# Mutating a minibinder against a nitrite reductase small subunit

The target was the small subunit of an NAD(P)H nitrite reductase from Micrococcales, or possibly one domain of it. Its binding site spanned strands, loops and helical segments, with charged side chains beside nonpolar patches.

Target sequence: MSATWIPVCTMADLEVERGRAALIEGEQLALFLLSDGSVRAVSNLDPYSGAHVLSRGIVGSRTLVDGTEAPTISSPLHKQAWDLRTGVVLETQGKDDRSIPVFPVGVDGDRILIRWKETS

Starting 67-residue binder: MKMTKKEIKDYAKDTKLLYKNDLEEAIKYLLDIARIYGTLDPEKIRKKGKEYLKQGRIEEFLEELNR

Structure prediction before any mutation:
């Protein structure tokens, strides 16, 4: 099984702690350049609203129950929030758990690459 | 409410990156963004959005929606 790395944008397209939308194979992704220099990629789809808006949400942080800090993204519509590293929902606003897909990110020169799953 | 100037620039950049690959997906994104603001008219996006995007006038369109 081999991984496919797809270039989606450049580092110049990203702004620290602001999201950016990108498209791979018909799926919108949200990319986030964090203050520590890392880049995270998640689905742009807010599973609670059905809207592709997570790139326009608010980047934050949350102290988890084990005391570690997680970078987070909050939906601009209904304020659910997810761990940007894992996609696990951290704030549901009183609804059921709906986690989001996450995607590995690579940087090659100025290019941002996403590890896209293989077609079986 | 209304988009701030910074928000308009952010949305325009997102729209431009999506439009490079798929015009319809860029329109879908704008319709989804309109749900954040009660004053943005989704019918104007459906009627005029493709023309503005094809002309590269994305920021201008967003400012017009914001009026």
């Amino acid at each position: 099984m081999s991984a496919t790395w797809i270039p989606v944008c450049t580092m110049a397209d990203l702004e620290v702690e602001r999201g950016r939308a990108a498209l791979i194979e018909g799926e919108q992704l949200a990319l986030f350049l964090l203050s520590d220099g890392s880049v995270r990629a998640v689905s742009n789809l807010d599973p609670y609203s059905g809207a592709h808006v997570l790139s326009r949400g608010i980047v934050g942080s949350r102290t988890l129950v084990d005391g570690t800090e997680a970078p987070t993204i909050s939906s601009p519509l209904h304020k659910q929030a997810w761990d940007l590293r894992t996609g696990v929902v951290l704030e549901t606003q009183g609804k059921d758990d709906r986690s989001i897909p996450v995607f590995p990110v690579g940087v090659d020169g100025d290019r941002i690459l996403i590890r896209w799953k293989e077609t079986s | 409410m209304k988009m701030t100037k910074k928000e308009i620039k952010d949305y325009a950049k997102d729209t431009k990156l999506l439009y490079k690959n798929d015009l319809e997906e860029a329109i879908k994104y704008l319709l989804d963004i309109a749900r954040i603001y009660g004053t943005l008219d989704p019918e104007k996006i459906r009627k005029k959005g493709k023309e503005y995007l094809k002309q590269g006038r994305i920021e201008e369109f967003l400012e017009e929606l914001n009026r």

In the starting model, the binder's first helix lay across target Glu15, Arg18, Arg20 and Arg56 and followed the strand through Ala21 to Leu23. Its second helix reached target Gln28 and the loops carrying His52, Val53, Pro76 and Leu77.

All structures and outcomes here came from comparing computed models of the interface, and none was measured. Each variant was compared with the template, meaning the best design up to that point.

## L18I

With L18I, the binder was expected to bind more tightly. In helix 1, binder Leu18 had rested on target Ala21, Ala22, Leu23 and Gln28, and isoleucine kept all but Ala22. Nearby, binder Leu17 gained contact with target Cys9, and binder Asp22 with target Leu23. The β-branched side chain may have helped its neighbors settle against the strands. This variant became the template.

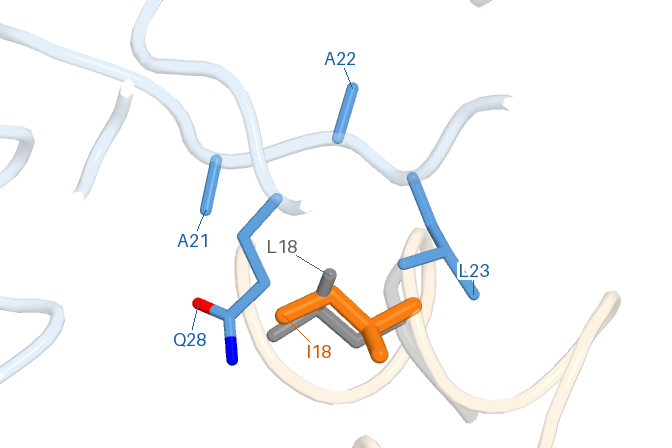
L18I beside target Ala21, Ala22, Leu23 and Gln28, with the old side chain gray, the new one orange and target residues blue. Throughout, dashed lines are the polar contacts of just the one model drawn; a bond that most other predictions lack is treated as absent in the text.

## D14W + R35I + I36T

Once the binder acquired D14W + R35I + I36T, the complex was predicted to be far less stable. No reliable pose emerged. Binder Asp14 had formed salt bridges with target Arg20 and Arg56 and hydrogen bonds with Ser55 and the Ala21 backbone, a network that bulky, uncharged tryptophan could hardly reproduce. In helix 2, binder Arg35 had bonded to the target's Ser49 backbone and binder Ile36 had covered target Val53, Pro76 and Leu77, so any of the mutations could have contributed. None was kept.

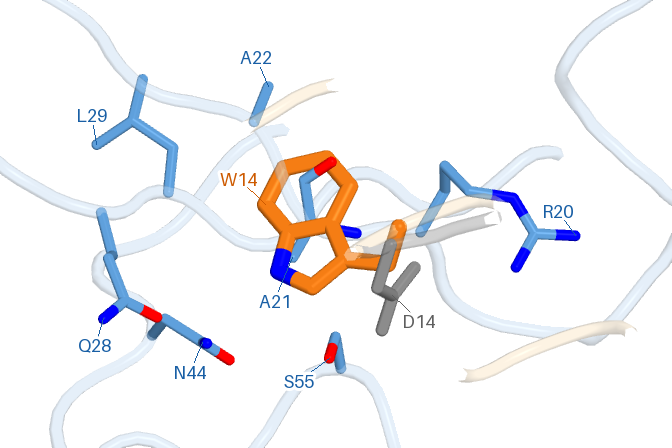
D14W laid onto the template's pose, near target Arg20, Ala21 and Ser55.

## L31I + L40N

The calculations indicated that L31I + L40N favored complex formation. Neither binder position 31, in helix 2, nor position 40, in a loop, touched the target consistently before or after, so the contacts did not explain the gain. Both mutations entered the template, their separate contributions unknown.

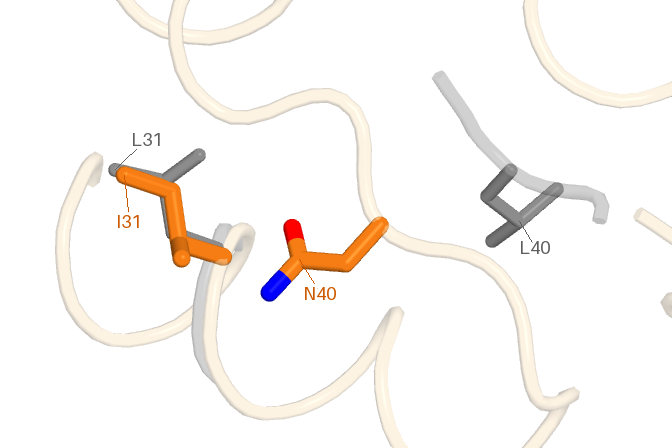
L31I + L40N, with no target residue near enough to draw.

## Y11M

The Y11M variant was predicted to engage the target more strongly than the template did. Binder Tyr11, in helix 1, had leaned on target Arg56, and methionine did the same. A flexible side chain may have fitted against the arginine more easily than a rigid ring, though the unchanged contact left this uncertain. Y11M was carried forward.

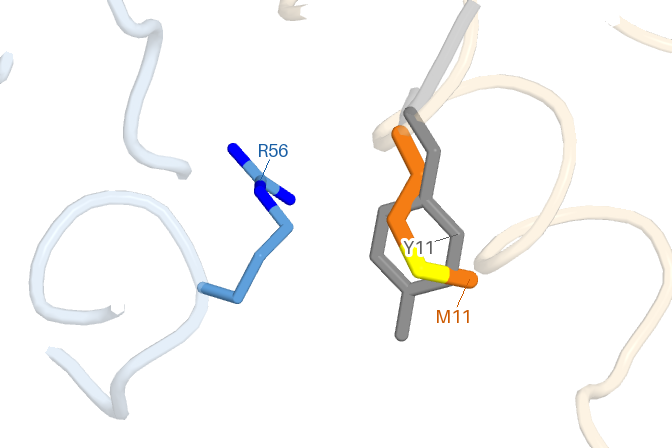
Y11M next to target Arg56.

## K13D + N21M

Swapped into the template, K13D + N21M greatly impaired predicted binding. Binder Lys13 had lain against target Arg20 despite their like charges, whereas the shorter aspartate hardly reached it. Binder Met21 sat more fully on target Leu23 than asparagine had, but binder Asp22 lost that same leucine and binder Ile18 lost target Gln28. Lost packing may have outweighed the better charge match. The pair was dropped.

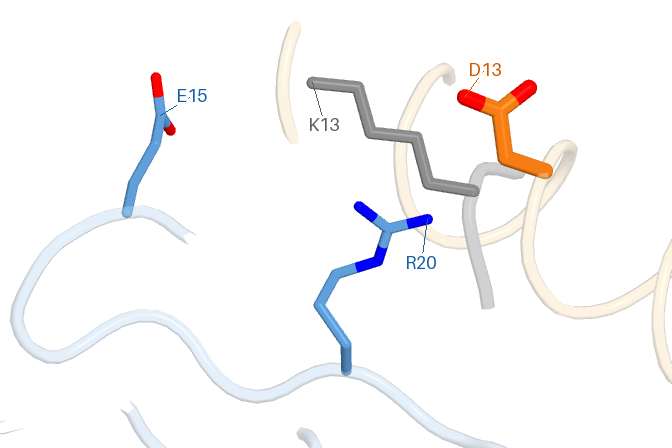
K13D near target Glu15 and Arg20.

## K9E + Y19E

With K9E + Y19E, the binder was expected to bind about as tightly as before. Both helix 1 positions lacked lasting target contacts with either side chain, which probably explained why the added negative charge mattered so little. The template was unchanged.

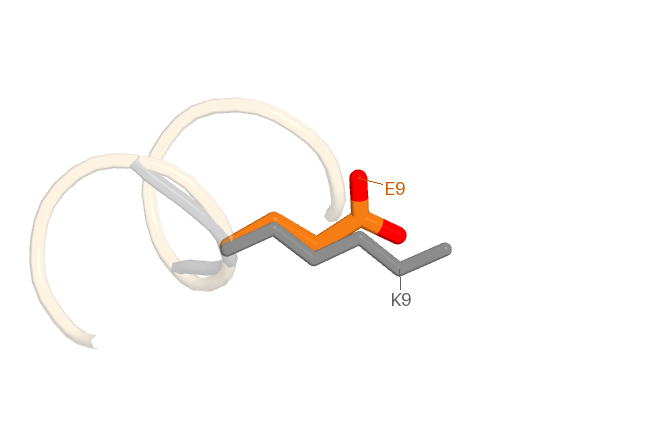
K9E, with no target residue close enough to show.

## D14Y

When the binder acquired D14Y, the modelled complex became far less stable, with no dependable pose. This mutation isolated binder Asp14. Its small carboxylate had joined target Arg20, Arg56, Ser55 and the Ala21 backbone, and tyrosine presumably had neither the charge nor the size for that space. Aspartate stayed.

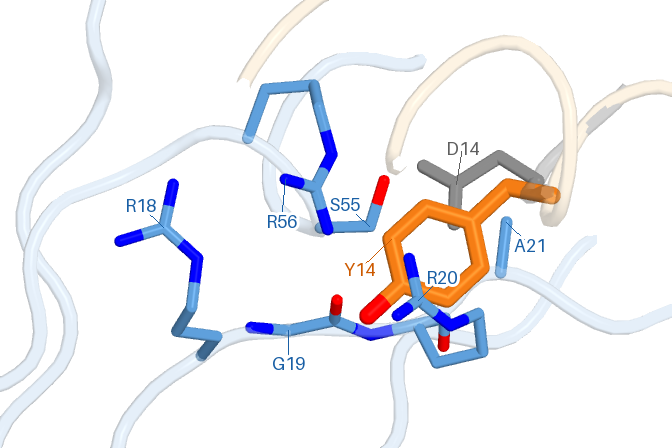
D14Y laid onto the template's pose, among target Arg20, Ala21, Ser55 and Arg56.

## I33L

The calculations indicated that I33L disfavored complex formation. Binder Ile33, in helix 2, had touched target Val53 and Arg56, while leucine retained only Arg56. Because the two residues are isomers, shape was the likely cause: leucine branches farther from the backbone and may have placed its bulk awkwardly. It was not adopted.

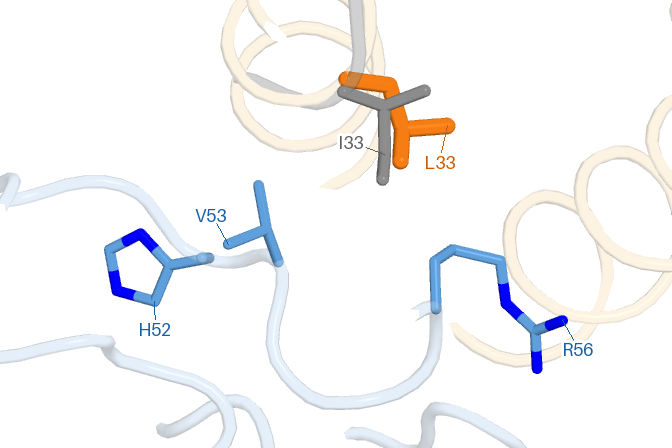
I33L beside target His52, Val53 and Arg56.

## D10W

In the models, the D10W variant engaged the target about as strongly as the template did. Binder Asp10, in helix 1, had formed salt bridges with target Arg18 and Arg56. Tryptophan instead spread over target Leu14, Glu15, Arg18 and Arg20 and hydrogen-bonded to the Gly19 backbone.

Among other adjustments, binder Lys13 gained a salt bridge to target Asp13, while binder Asp14 lost its bonds to target Ser55 and Arg56. New packing seemed to balance lost polar interactions, and the template kept Asp10.

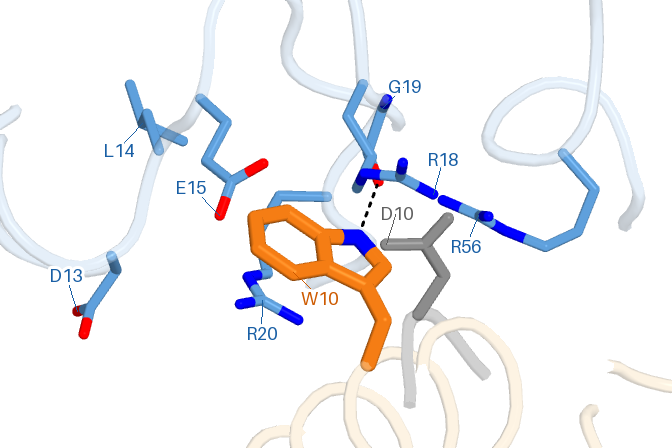
D10W with target Leu14, Glu15, Arg18, Gly19, Arg20 and Arg56.

## K13Y + N21M + Y29E

Introducing K13Y + N21M + Y29E severely impaired predicted binding and left the binder's placement uncertain. Binder Lys13 had rested on target Arg20, and binder Asn21 had grazed target Leu23. In helix 2, binder Tyr29 had sat at the edge of contact with target Ala21, Gln28, Asn44, His52, Ser55 and Arg56. A charge in such enclosed surroundings could be costly, but its effect could not be separated from the others. All three were discarded.

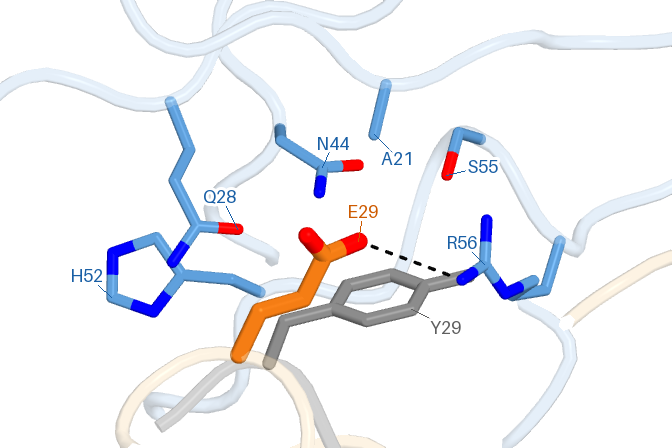
Y29E among target Ala21, Gln28, Asn44, His52, Ser55 and Arg56.

## L17E + D32E + I36V

With L17E + D32E + I36V, the binder was expected to bind much less tightly. Binder Glu32 preserved aspartate's hydrogen bonds to target His52, and binder Val36 still met target Val53, Pro76 and Leu77. The larger change was in helix 1, where binder Leu17 had covered target Cys9, Asp13 and Arg20 but glutamate only brushed target Val8.

Binder Asp10, Asp22 and Arg35 also lost contacts. Placing an acid near target Asp13 was a plausible cause, though it was not tested alone. The template stood.

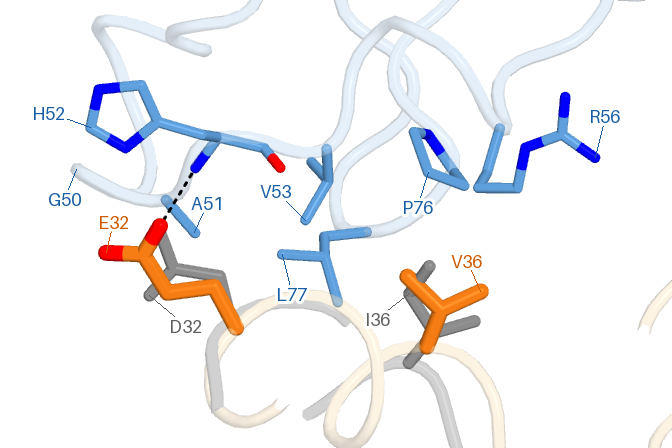
D32E + I36V near target Ala51, His52, Val53, Pro76 and Leu77.

## K9E + I33A + T39I

After the binder acquired K9E + I33A + T39I, the complex was predicted to be more stable. Binder position 9 and loop position 39 made no persistent target contact before or after. Binder Ala33 gave up isoleucine's contact with target Arg56 and only skimmed Val53, while binder Ile36 now reached that arginine and binder Ile18 reached target Ala22. Binder Met11 left target Arg56, and binder Arg35 lost its bond to the target's Ser49 backbone.

A smaller residue at position 33 may have let the helices reseat, but the gain could be credited only to the group. All three joined the template.

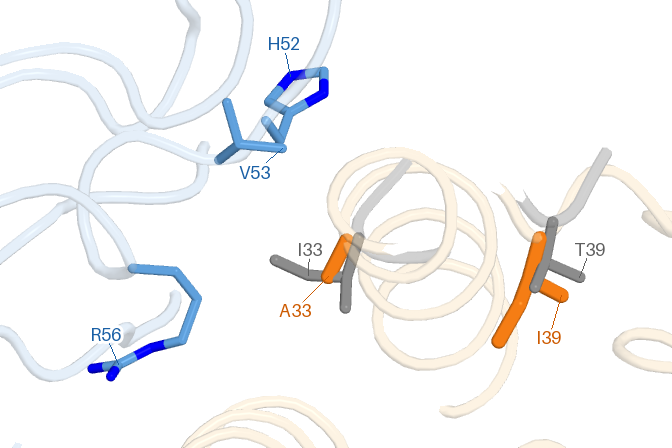
I33A + T39I, shown with target His52, Val53 and Arg56.

## E25D + Y29F + D32L

The calculations indicated that E25D + Y29F + D32L strongly disfavored complex formation. Binder Glu25 had hydrogen-bonded to target Gln28, and binder Asp32 to both the backbone and side chain of target His52. In the variant the binder shifted: its Asp25 paired with target Arg40, its Phe29 met target Arg115, and its Leu32 found no regular partner. Binder Lys6 and Asp10 lost contacts too. The polar groups of helix 2 had probably helped to position the binder, and the template retained them.

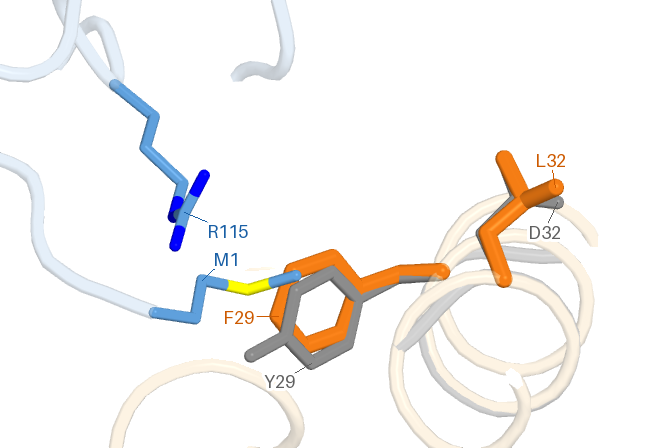
Y29F + D32L with target Met1 and Arg115, the old binder laid onto the new pose.

## K6Q + D22K

The K6Q + D22K variant was predicted to engage the target far less strongly than the template did. In helix 1, binder Gln6 still touched target Arg18 but lacked lysine's salt bridge to target Glu15, which paired with binder Lys13 instead. In the loop between the helices, binder Lys22 scarcely reached target Leu23, where aspartate had rested. This pair alone could not show which loss mattered, and neither mutation was kept.

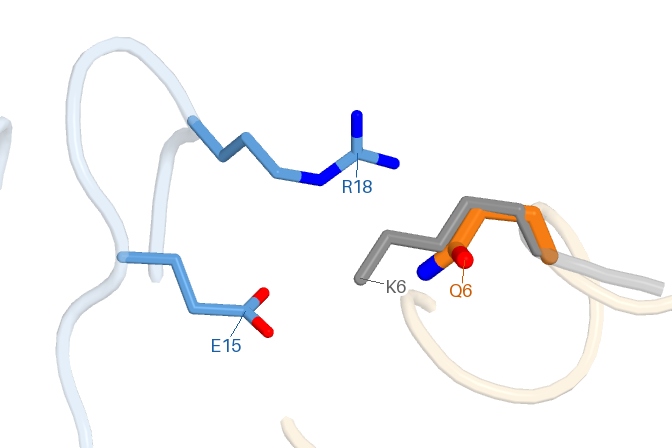
K6Q beside target Glu15 and Arg18.

## D14F

Placed in the template, D14F sharply impaired computed binding, and no trustworthy pose was found. A phenylalanine side chain could offer neither binder Asp14's salt bridges to target Arg20 and Arg56 nor its hydrogen bonds. Like tyrosine, it probably crowded a polar space, and it too was rejected.

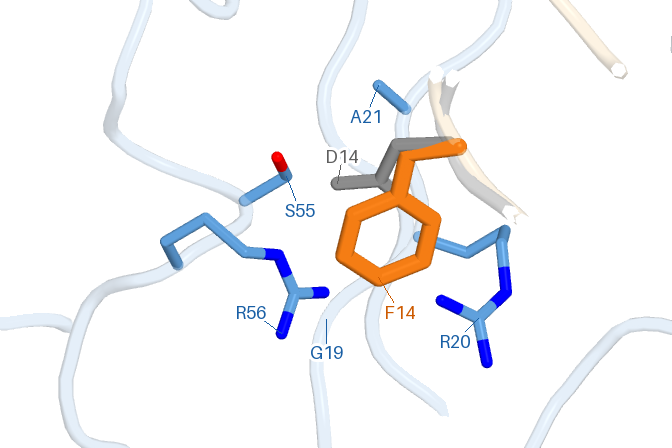
D14F laid onto the template's pose, near target Arg20, Ala21, Ser55 and Arg56.

## D22Q

With D22Q, the binder was expected to bind far less tightly. Glutamine touched target Leu23 just as binder Asp22 had, so the contacts did not account for the drop. Aspartate often stabilizes turns and helix starts, and it may have shaped this loop. The result also suggested that D22K could have driven the earlier loss with K6Q + D22K. Asp22 remained.

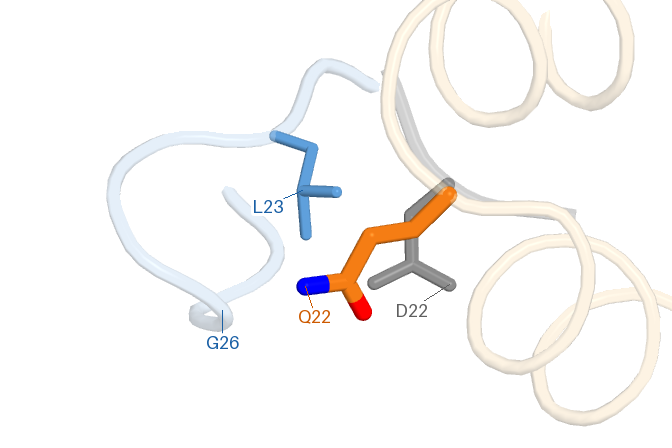
D22Q near target Leu23 and Gly26.

## D10I + D22L + I36T

Once the binder took on D10I + D22L + I36T, the modelled complex was much less stable and had no well-defined arrangement. The mutations removed the acid that paired with target Arg18 and Arg56, replaced the loop aspartate beside target Leu23, and introduced a smaller, polar residue where binder Ile36 had met target Val53, Arg56, Pro76 and Leu77. Given D22Q, losing binder Asp22 might have been enough. The template did not change.

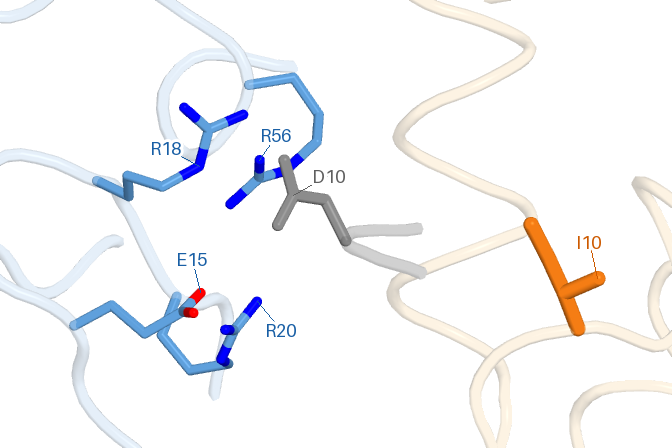
D10I laid onto the template's pose, with target Glu15, Arg18, Arg20 and Arg56.

## K6D + I18L

The calculations indicated that K6D + I18L was roughly neutral toward complex formation. Binder Asp6 lost lysine's salt bridge to target Glu15 and only grazed Arg18, but binder Lys13 took over the bridge, perhaps compensating. Binder Leu18 covered target Ala21, Ala22, Leu23 and Gln28, as isoleucine had. Isoleucine's earlier advantage may therefore have depended on context or been masked by K6D. The pair was not carried forward.

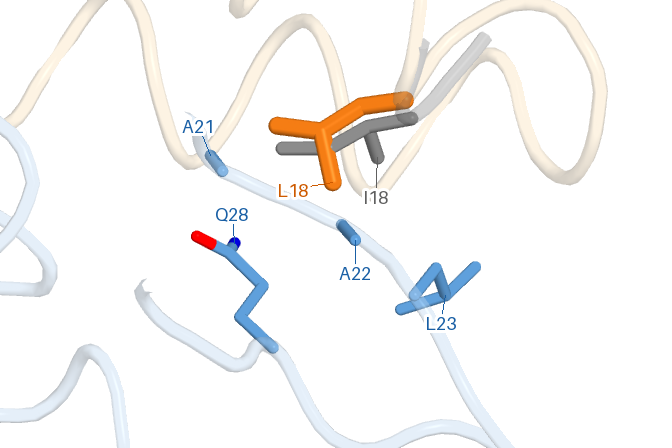
I18L against target Ala21, Ala22, Leu23 and Gln28.

## L17I

The L17I variant was computed to engage the target about as strongly as the template did. Binder Ile17 kept leucine's contacts with target Asp13 and Arg20 and exchanged target Cys9 for Ala22, which binder Ile18 released. Binder Asp10 gained a salt bridge to target Arg20. Either nonpolar isomer seemed to suit this patch, and Leu17 stayed.

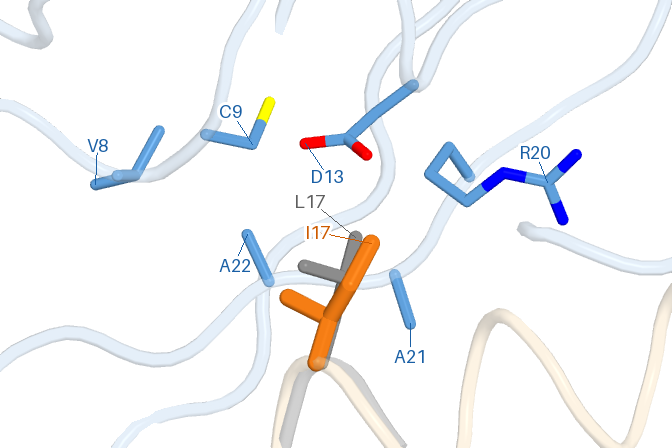
L17I among target Cys9, Asp13, Arg20 and Ala22.

## The final design

The best design carried K9E + Y11M + L18I + L31I + I33A + T39I + L40N. It was predicted to bind far better than the starting binder, and its interface was modelled with confidence.

Final sequence: MKMTKKEIEDMAKDTKLIYKNDLEEAIKYLIDAARIYGINDPEKIRKKGKEYLKQGRIEEFLEELNR

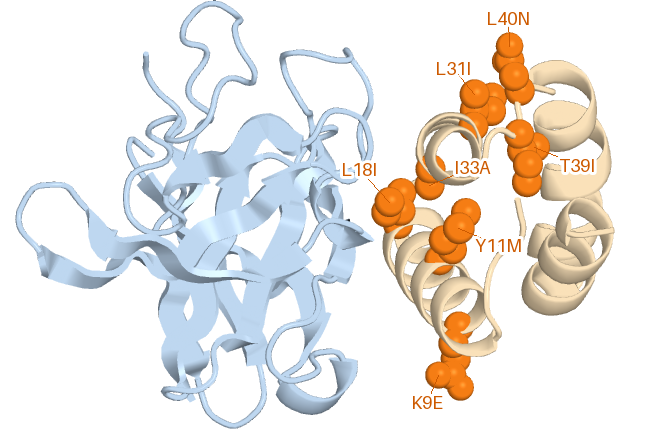
The whole final complex, with the target pale blue, the binder pale orange and side chains that differ from the start as orange spheres.

## What this target wants from a binder

The predictions most clearly favored aspartate at binder positions 14 and 22. Asp14 supplied a compact negative charge between target Arg20 and Arg56, and every variant with an aromatic residue there lost its reliable pose. Asp22 sat beside target Leu23, where even glutamine fared much worse.

Along helix 1, the models favored leucine or isoleucine at binder positions 17 and 18, against the target strand from Arg20 to Leu23. Binder position 10 accepted either aspartate's salt bridges or tryptophan's broad packing, and binder Lys6 appeared replaceable.

On helix 2, the favored designs kept binder Glu25 and Asp32 as hydrogen-bond partners for target Gln28 and His52, and nonpolar binder Ile36 against target Val53, Pro76 and Leu77, although these positions were only mutated in combinations. At binder position 33, leucine was disfavored, while alanine belonged to a favored group. Methionine was preferred to tyrosine at binder position 11, even though its target contact later disappeared, and positions away from the interface also mattered.

Overall, the predictions argued against aromatic bulk at binder position 14 and against replacing Asp22. More tentatively, they disfavored acids at binder positions 13, 17 and 29, methionine at 21, and stripping the polar groups from helix 2.